Student: What surface does this nanobody cover on its target, a Chloroflexota protein with an extradiol ring-cleavage dioxygenase LigA subunit domain?

The target sequence: MSVYAIHKLLWLSEEDSEFRARLQSDPEEAMKGFAFTAEEVQALRNGDVHTLHQWGVSNFLMRVMPMHGLFGMTNETYRERIGKESPRLQV

The starting nanobody: QVQLQESGGGLVQAGGSLRLSCAASGYTFSVYSNGWYRQAPGKEREFVAAIDSSGVTFYADSVKGRFTISRDNAKNTVYLQMNSLKPEDTAVYYCAAILSIYDLNLYWGQGTQVTVSS

In silico complex, binder last:
């Protein structure tokens, strides 16, 4: 499942400091180690957290993107992008 | 304020099972995603598993196939079923929550000790 590969990349960026550094410095090369589709590469490259969320990428893993500046993300850009058409869920 | 309370930890022999629970409470409350982390002595806290509100799950490689995260939204409770436990699973297990897709701050429980003896 392609969402699992996105989760794996994000999980590695938190758990493996060498992978994180490579992803921060050369994201295109780091992504080559994964079997991503062109659409997945584009969403990651552009920091398109709205699309990632619609695909089912976990917030627990997406939080590492702004936390470590992955793909140029900041907390501000995350907030601007994530909420479009995404409903709030109640418990 | 949101409060998370873990339970179900304890001492178990290798190969055994435990089920951890995490109950959430607050005045007005919306829990979007839940997860479990663990921290062994002398190590950094590490991700174990996550579940979002639609039931999508993800697991760290070290626990995949042995642990199962689940959620009972009516009870506002998240579970971690831990099977085939190994000594390397020994850690304090922490429940965590993200309460909104807009807010990435993790809200943490107090932790519950899991000790797996050989």
């Amino acid at each position: 499942m392609s969402v699992y590969a996105i989760h794996k990349l994000l999980w590695l960026s938190e758990e493996d400091s060498e992978f994180r550094a490579r992803l921060q410095s050369d994201p295109e090369e780091a992504m080559k180690g994964f079997a991503f589709t062109a659409e997945e590469v584009q969403a990651l490259r552009n920091g398109d957290v709205h699309t990632l969320h619609q695909w089912g990428v976990s917030n627990f893993l997406m939080r590492v993107m702004p936390m470590h500046g992955l793909f140029g993300m900041t907390n501000e850009t995350y907030r601007e992008r994530i909420g479009k058409e995404s409903p709030r869920l109640q418990v | 304020q949101v409060q998370l309370q873990e339970s179900g930890g304890g001492l178990v022999q290798a190969g055994g099972s435990l089920r951890l629970s995490c109950a959430a409470s607050g005045y007005t409350f919306s829990v979007y995603s839940n997860g479990w982390y663990r921290q062994a002595p002398g190590k950094e806290r590490e991700f174990v598993a996550a579940i979002d509100s639609s039931g999508v799950t993800f697991y760290a490689d070290s626990v995949k196939g042995r642990f199962t995260i689940s959620r009972d939204n009516a009870k506002n409770t998240v579970y971690l079923q831990m099977n085939s436990l190994k000594p390397e699973d020994t850690a304090v297990y922490y429940c965590a929550a993200i309460l909104s897709i807009y807010d990435l701050n993790l809200y943490w429980g107090q932790g519950t000790q899991v000790t797996v003896s050989s």

Tutor: It covers a mostly helical face, where the target's Y4, W11, F60 and Y78 lie among charged residues such as K8, E15 and R63. Numbering runs sequentially along each chain, without an antibody scheme. All structures and outcomes here come from a model, so they are plausible predictions that no experiment has checked.

Student: What does G35Q/I98L do? The binder's G35, in CDR1, grazes the target's F60, and I98, in CDR3, rests against N59 and F60.

Tutor: Predicted binding is weaker, so the starting design remains the current lead. Q35 meets F60, but L98 trades F60 for R63, and the binder moves, pulling its Y37 off F60. Glycine's lack of a side chain may leave useful room for that ring.

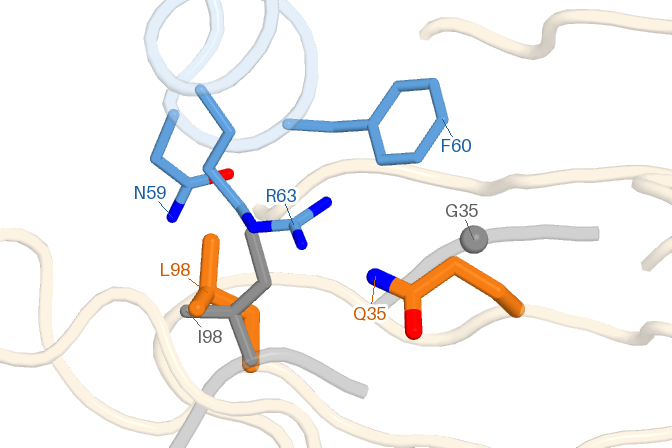
I98L and G35Q near the target's N59, F60 and R63, with old side chains gray, new ones orange and target residues blue. In every panel, a dashed line is a polar contact in that particular model; the discussion ignores those that don't recur across predictions.

Student: And S30R/G35Y/L104Y? In CDR1, S30 skims the target's Q90 and V91 and G35 skims F60, while L104 in CDR3 lies against R63 and Y78.

Tutor: Predicted affinity falls sharply. The model cannot place this variant reliably, so there are no new contacts to read. All three side chains grow, which could crowd the interface.

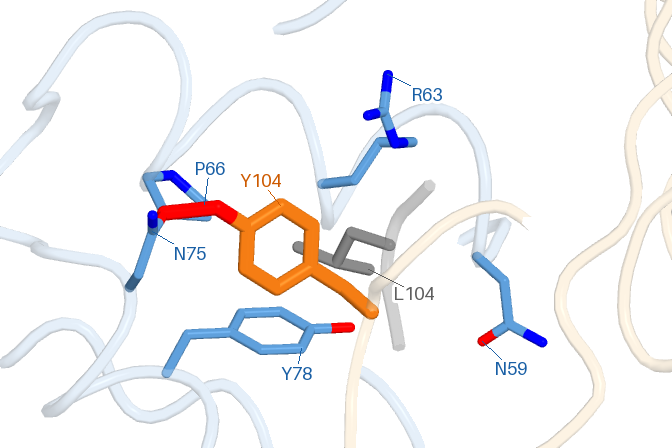
L104Y with the target's R63, P66 and Y78.

Student: What about F58Y/A97Y/L104R? F58 in CDR2 touches the target's Y4, H7, K8, W11 and L61. A97 in CDR3 brushes F60, and L104 meets R63 and Y78.

Tutor: This variant is far less likely to bind, by the model, and has no dependable placement. Arginine at 104 might repel the target's R63, or either tyrosine might lack space.

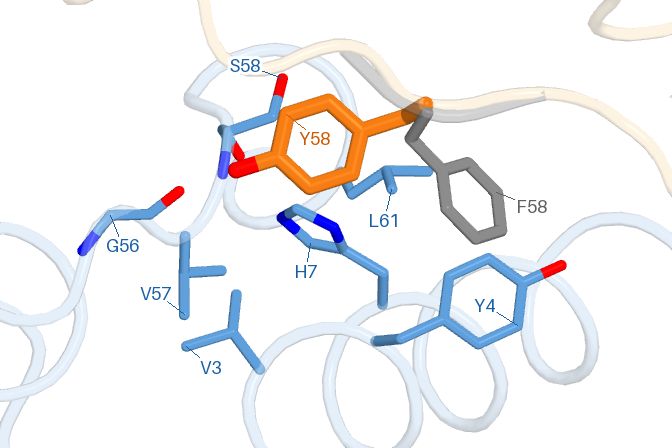
F58Y laid onto the earlier design's pose, near the target's Y4, H7 and L61.

Student: How does S33Q/Y102Q/L106W fare? S33 in CDR1 contacts the target's F60. In CDR3, Y102 covers I82 and G83, and L106 touches F60 and R63.

Tutor: The modelled interface deteriorates. Q33 and Q102 hydrogen-bond to the backbone of the target's F60 and G83 respectively, and W106 reaches M67. However, the binder shifts, and its F58 leaves Y4, K8 and W11. The local gains apparently cost too much elsewhere.

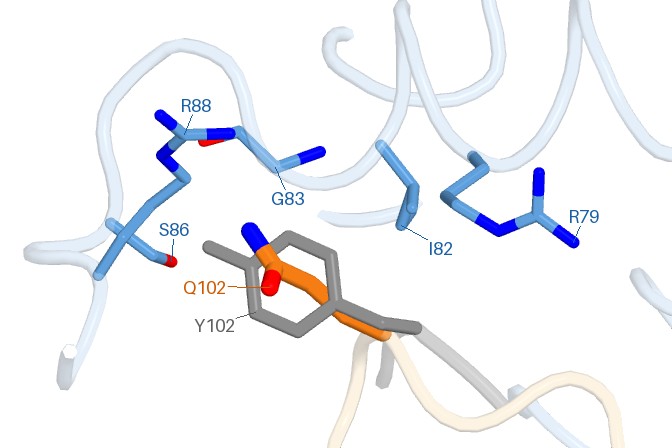
Y102Q beside the target's I82 and G83.

Student: What of I98F/S100L, both in CDR3? I98 sits on the target's N59 and F60, and S100 only just reaches N59.

Tutor: The pair is predicted to be strongly deleterious, and no reliable complex emerges. Extra hydrophobic bulk may be hard to fit beside N59 and F60.

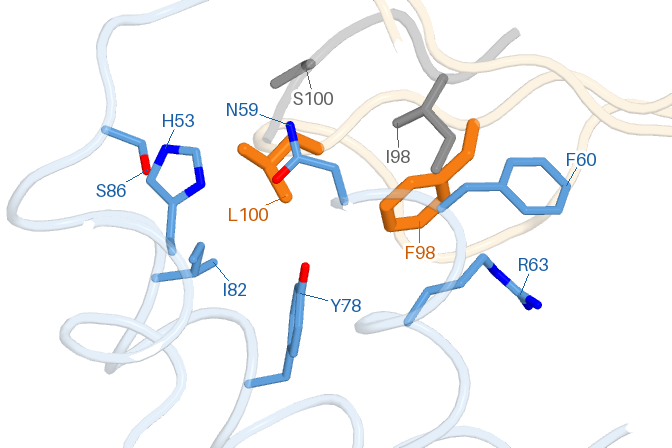
I98F and S100L near the target's N59, F60 and R63.

Student: And N34D/A96S? N34 in CDR1 hardly contacts the target's F60, while A96 in CDR3 rests on it.

Tutor: Predicted binding weakens, and the binder's position becomes uncertain. A charge or a hydroxyl may be unwelcome near that nonpolar ring.

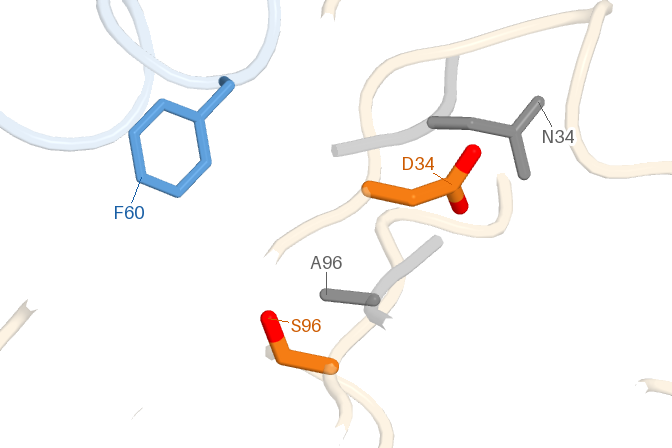
A96S and N34D around the target's F60.

Student: What happens with Y102L/L104E? Y102 lies over the target's I82 and G83, and L104 against R63 and Y78.

Tutor: Predicted affinity drops steeply, with no trustworthy arrangement of the chains. Glutamate might seem a partner for R63, but leucine's nonpolar contact may matter more. The smaller side chain at 102 could also be responsible.

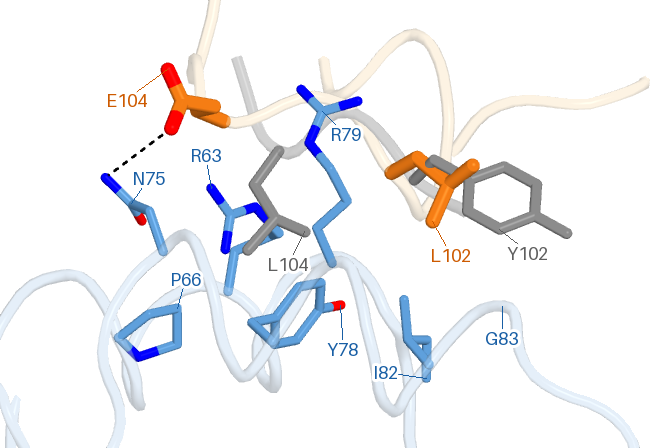
L104E and Y102L near the target's R63, Y78 and I82.

Student: How about S33D/S54G? S33 touches the target's F60, and S54 in CDR2 has no consistent contact.

Tutor: Predicted binding is stronger, and this variant becomes the current lead. D33 keeps F60 and hydrogen-bonds to the target's N59, while the binder's L104 backbone bonds to R63. G54 stays clear of the target. A short polar group seems to suit 33, though glycine could help by letting CDR2 bend.

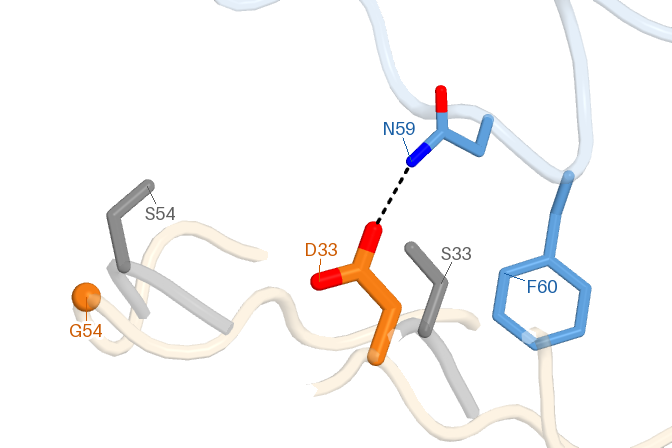
S33D and S54G with the target's N59 and F60.

Student: What does F58A/I98Q/I101E do? In this lead, F58 touches the target's Y4, H7, W11 and L61, and I98 touches N59 and F60. I101 in CDR3 contacts H53 and I82, with a backbone hydrogen bond to Y78.

Tutor: The modelled interface improves greatly, and all three are carried forward. The binder settles differently: A58 touches only H7, Q98 lies against R63, and E101 meets S86 and forms a salt bridge with R88. Its framework Y37 makes hydrogen bonds to the target's E14 and R63, although D33 loses its bond to N59. Removing the large ring may permit a fit that pairs polar groups better, but no substitution can be credited alone.

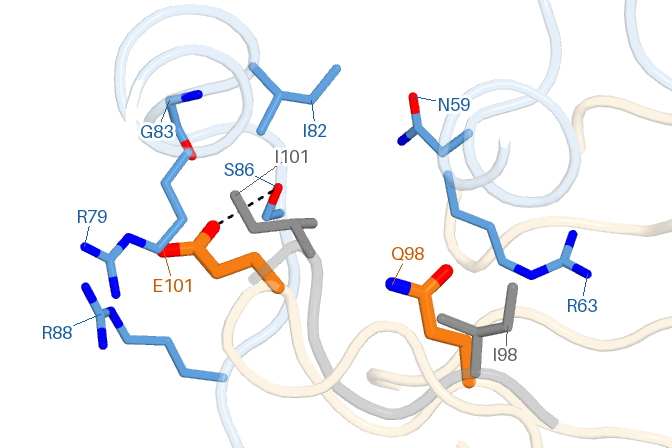
I101E and I98Q near the target's R63, S86 and R88, with the old binder laid onto the new pose.

Student: And N34K/L106F? N34 grazes the target's F60, and L106 contacts F60 and R63.

Tutor: By the model, binding is much less likely. Both new residues keep those same neighbours, yet the binder slides, losing hydrogen bonds from its Y37 to R63 and from its D52 to the N59 backbone. A bulkier residue at 106 may disturb the fit around R63.

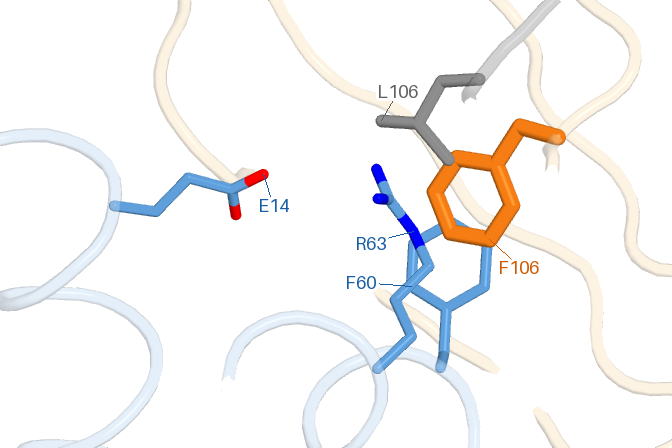
L106F beside the target's E14, F60 and R63.

Student: What about G54D/Q98I? G54 makes no lasting contact, and Q98 leans on the target's R63.

Tutor: Predicted binding is far weaker. D54 gains a salt bridge with R88, and I98 returns to N59 and F60, but the binder moves and its Y37 loses the bonds to E14 and R63. Glutamine at 98 may help hold the arrangement that allows them.

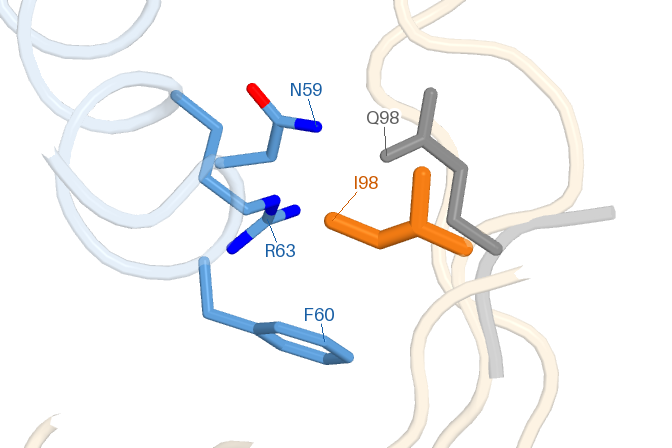
Q98I with the target's N59, F60 and R63, the old binder laid onto the new pose.

Student: What comes of L99P/N105D? Neither of these CDR3 residues touches the target consistently.

Tutor: Predicted affinity rises, making this the current lead. The new residues also stay off the target. Elsewhere, the binder's D33 forms a salt bridge with K84, and its D52 takes over from E101 in pairing with R88. Proline may stiffen the loop, and added negative charge may suit this basic region, but no direct contact explains the gain.

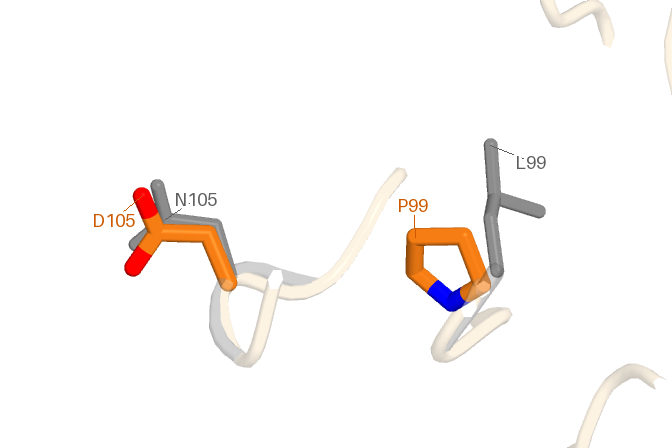
N105D and L99P, with no target residue close enough to be drawn.

Student: And N34Y/G35Y/Q98D? N34 and G35 both skim the target's F60, and Q98 now touches F60 and R63.

Tutor: The combination is predicted to be highly deleterious, and the model finds no convincing placement. Two tyrosines could crowd F60, and aspartate may be too short and charged to replace glutamine against it.

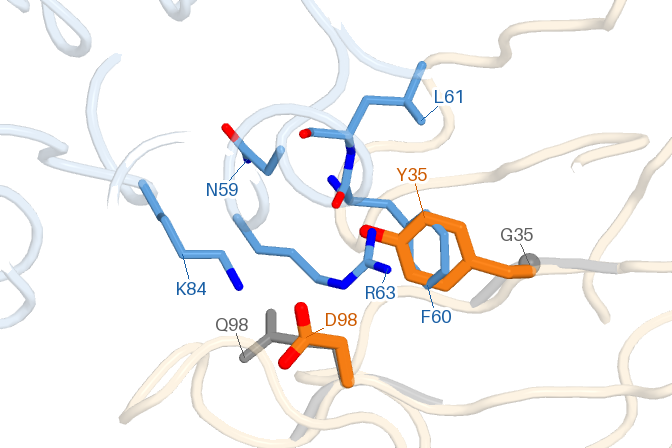
Q98D and G35Y laid onto the earlier design's pose, near the target's F60 and R63.

Student: How does D52N/A96P fare? D52 in CDR2 touches the target's N59, hydrogen-bonds to its backbone and pairs with R88. A96 now only brushes F60.

Tutor: The modelled interface deteriorates badly. P96 rests on F60, but N52 retains only a faint contact with R88, and the binder shifts, breaking the bridge from its D33 to K84. An amide cannot form a salt bridge, which may explain the loss, though proline could also distort the backbone.

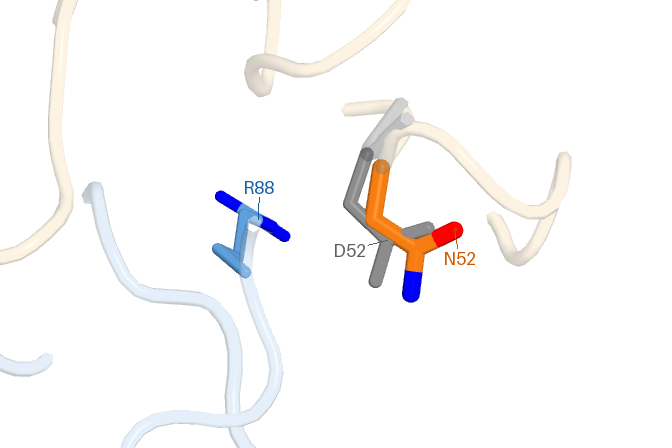
D52N near the target's R88, with the old binder laid onto the new pose.

Student: What of D33Q/Y59M? D33 contacts the target's N59 and F60 and pairs with K84. The binder's Y59, in CDR2, grazes W11.

Tutor: Predicted affinity falls. Q33 keeps N59 and F60 but loses the salt bridge, and the binder's D52 loses its own with R88. M59 still scarcely reaches W11, so the missing charge at 33 is the likelier cause.

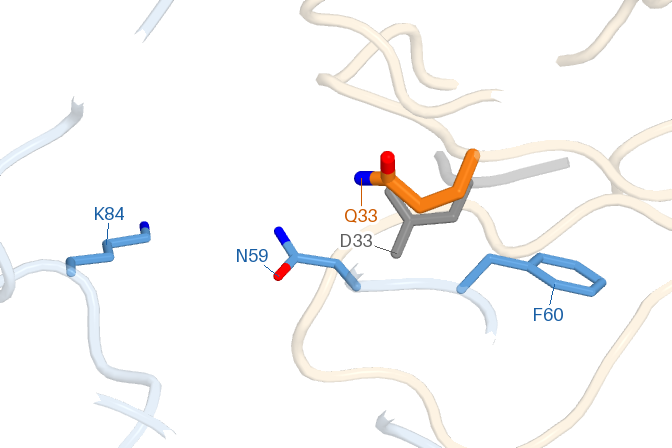
D33Q with the target's N59, F60 and K84.

Student: And D33N/D52N/L106F? The aspartates touch the target's N59 and pair with K84 and R88 respectively, while L106 meets F60 and R63.

Tutor: Binding is predicted to be much weaker. N33 holds only F60, N52 loses regular contact, and F106 keeps both neighbours. The binder moves, and its Y37 leaves E14. The amides are about the same size as the acids, which points to charge, although F106 may contribute.

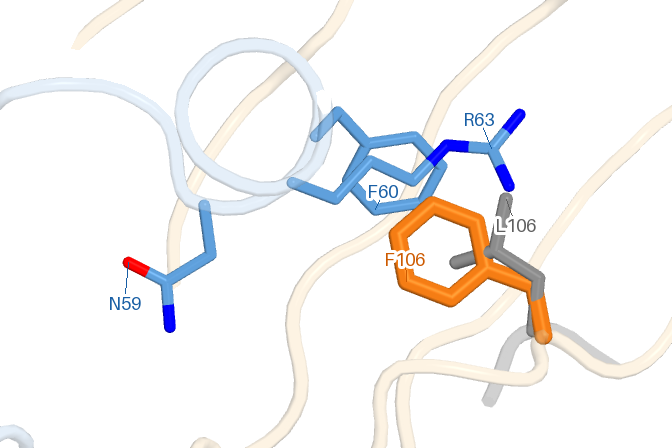
L106F near the target's N59, F60 and R63, with the old binder laid onto the new pose.

Student: What does D33M/A58T do? D33 touches the target's N59 and F60 and bridges to K84, while A58 contacts H7.

Tutor: It makes binding far less likely, by the model. M33 touches only F60, and T58 adds W11. The binder shifts, and its D52 and V56 both leave R88. Losing the acid at 33 is a plausible cause, and a branched residue at 58 may add to the displacement.

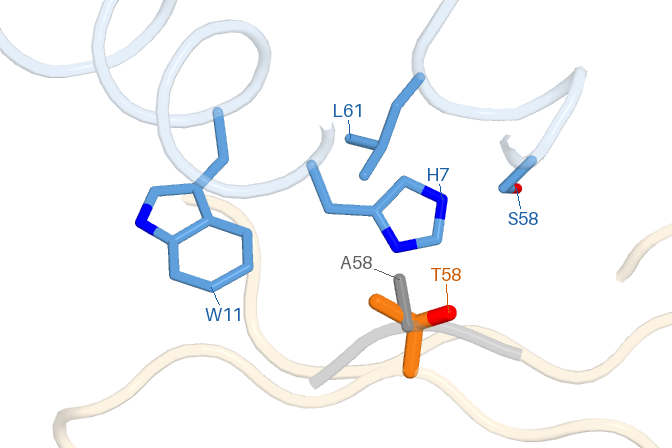
A58T beside the target's H7 and W11.

Student: Which design comes out best overall?

Tutor: The one carrying S33D/S54G/F58A/I98Q/L99P/I101E/N105D. Its predicted binding is far stronger than the starting design's, and the model is confident of its interface.

Its sequence: QVQLQESGGGLVQAGGSLRLSCAASGYTFSVYDNGWYRQAPGKEREFVAAIDSGGVTAYADSVKGRFTISRDNAKNTVYLQMNSLKPEDTAVYYCAAQPSEYDLDLYWGQGTQVTVSS

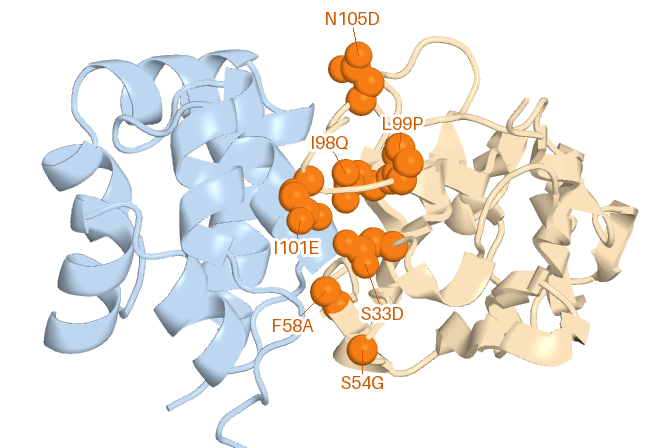
The whole final complex, with the target pale blue, the binder pale orange and side chains that differ from the start as orange spheres.

Student: So what does this target want from a binder?

Tutor: The predictions favor a close fit around the target's F60 and R63, supplied by the binder's Y37, A50, Q98 and L106, with Y37 hydrogen-bonding to E14 and R63. They favor aspartates at 33 and 52 to meet the target's K84 and R88. Along the target's first helix, the binder's F47 covers W11, D61 pairs with K8, and a small A58 touches H7. In CDR3, E101 and Y102 meet the target's R79, and the nonpolar L104 lies against P66 and Y78.

The predictions disfavor neutral replacements for either aspartate, added bulk at 35 or 106, large hydrophobic residues or aspartate at 98, and charged or aromatic residues at 104. Every variant combines substitutions, so these preferences are inferences, and a new local contact seems worth little if it displaces the rest of the binder.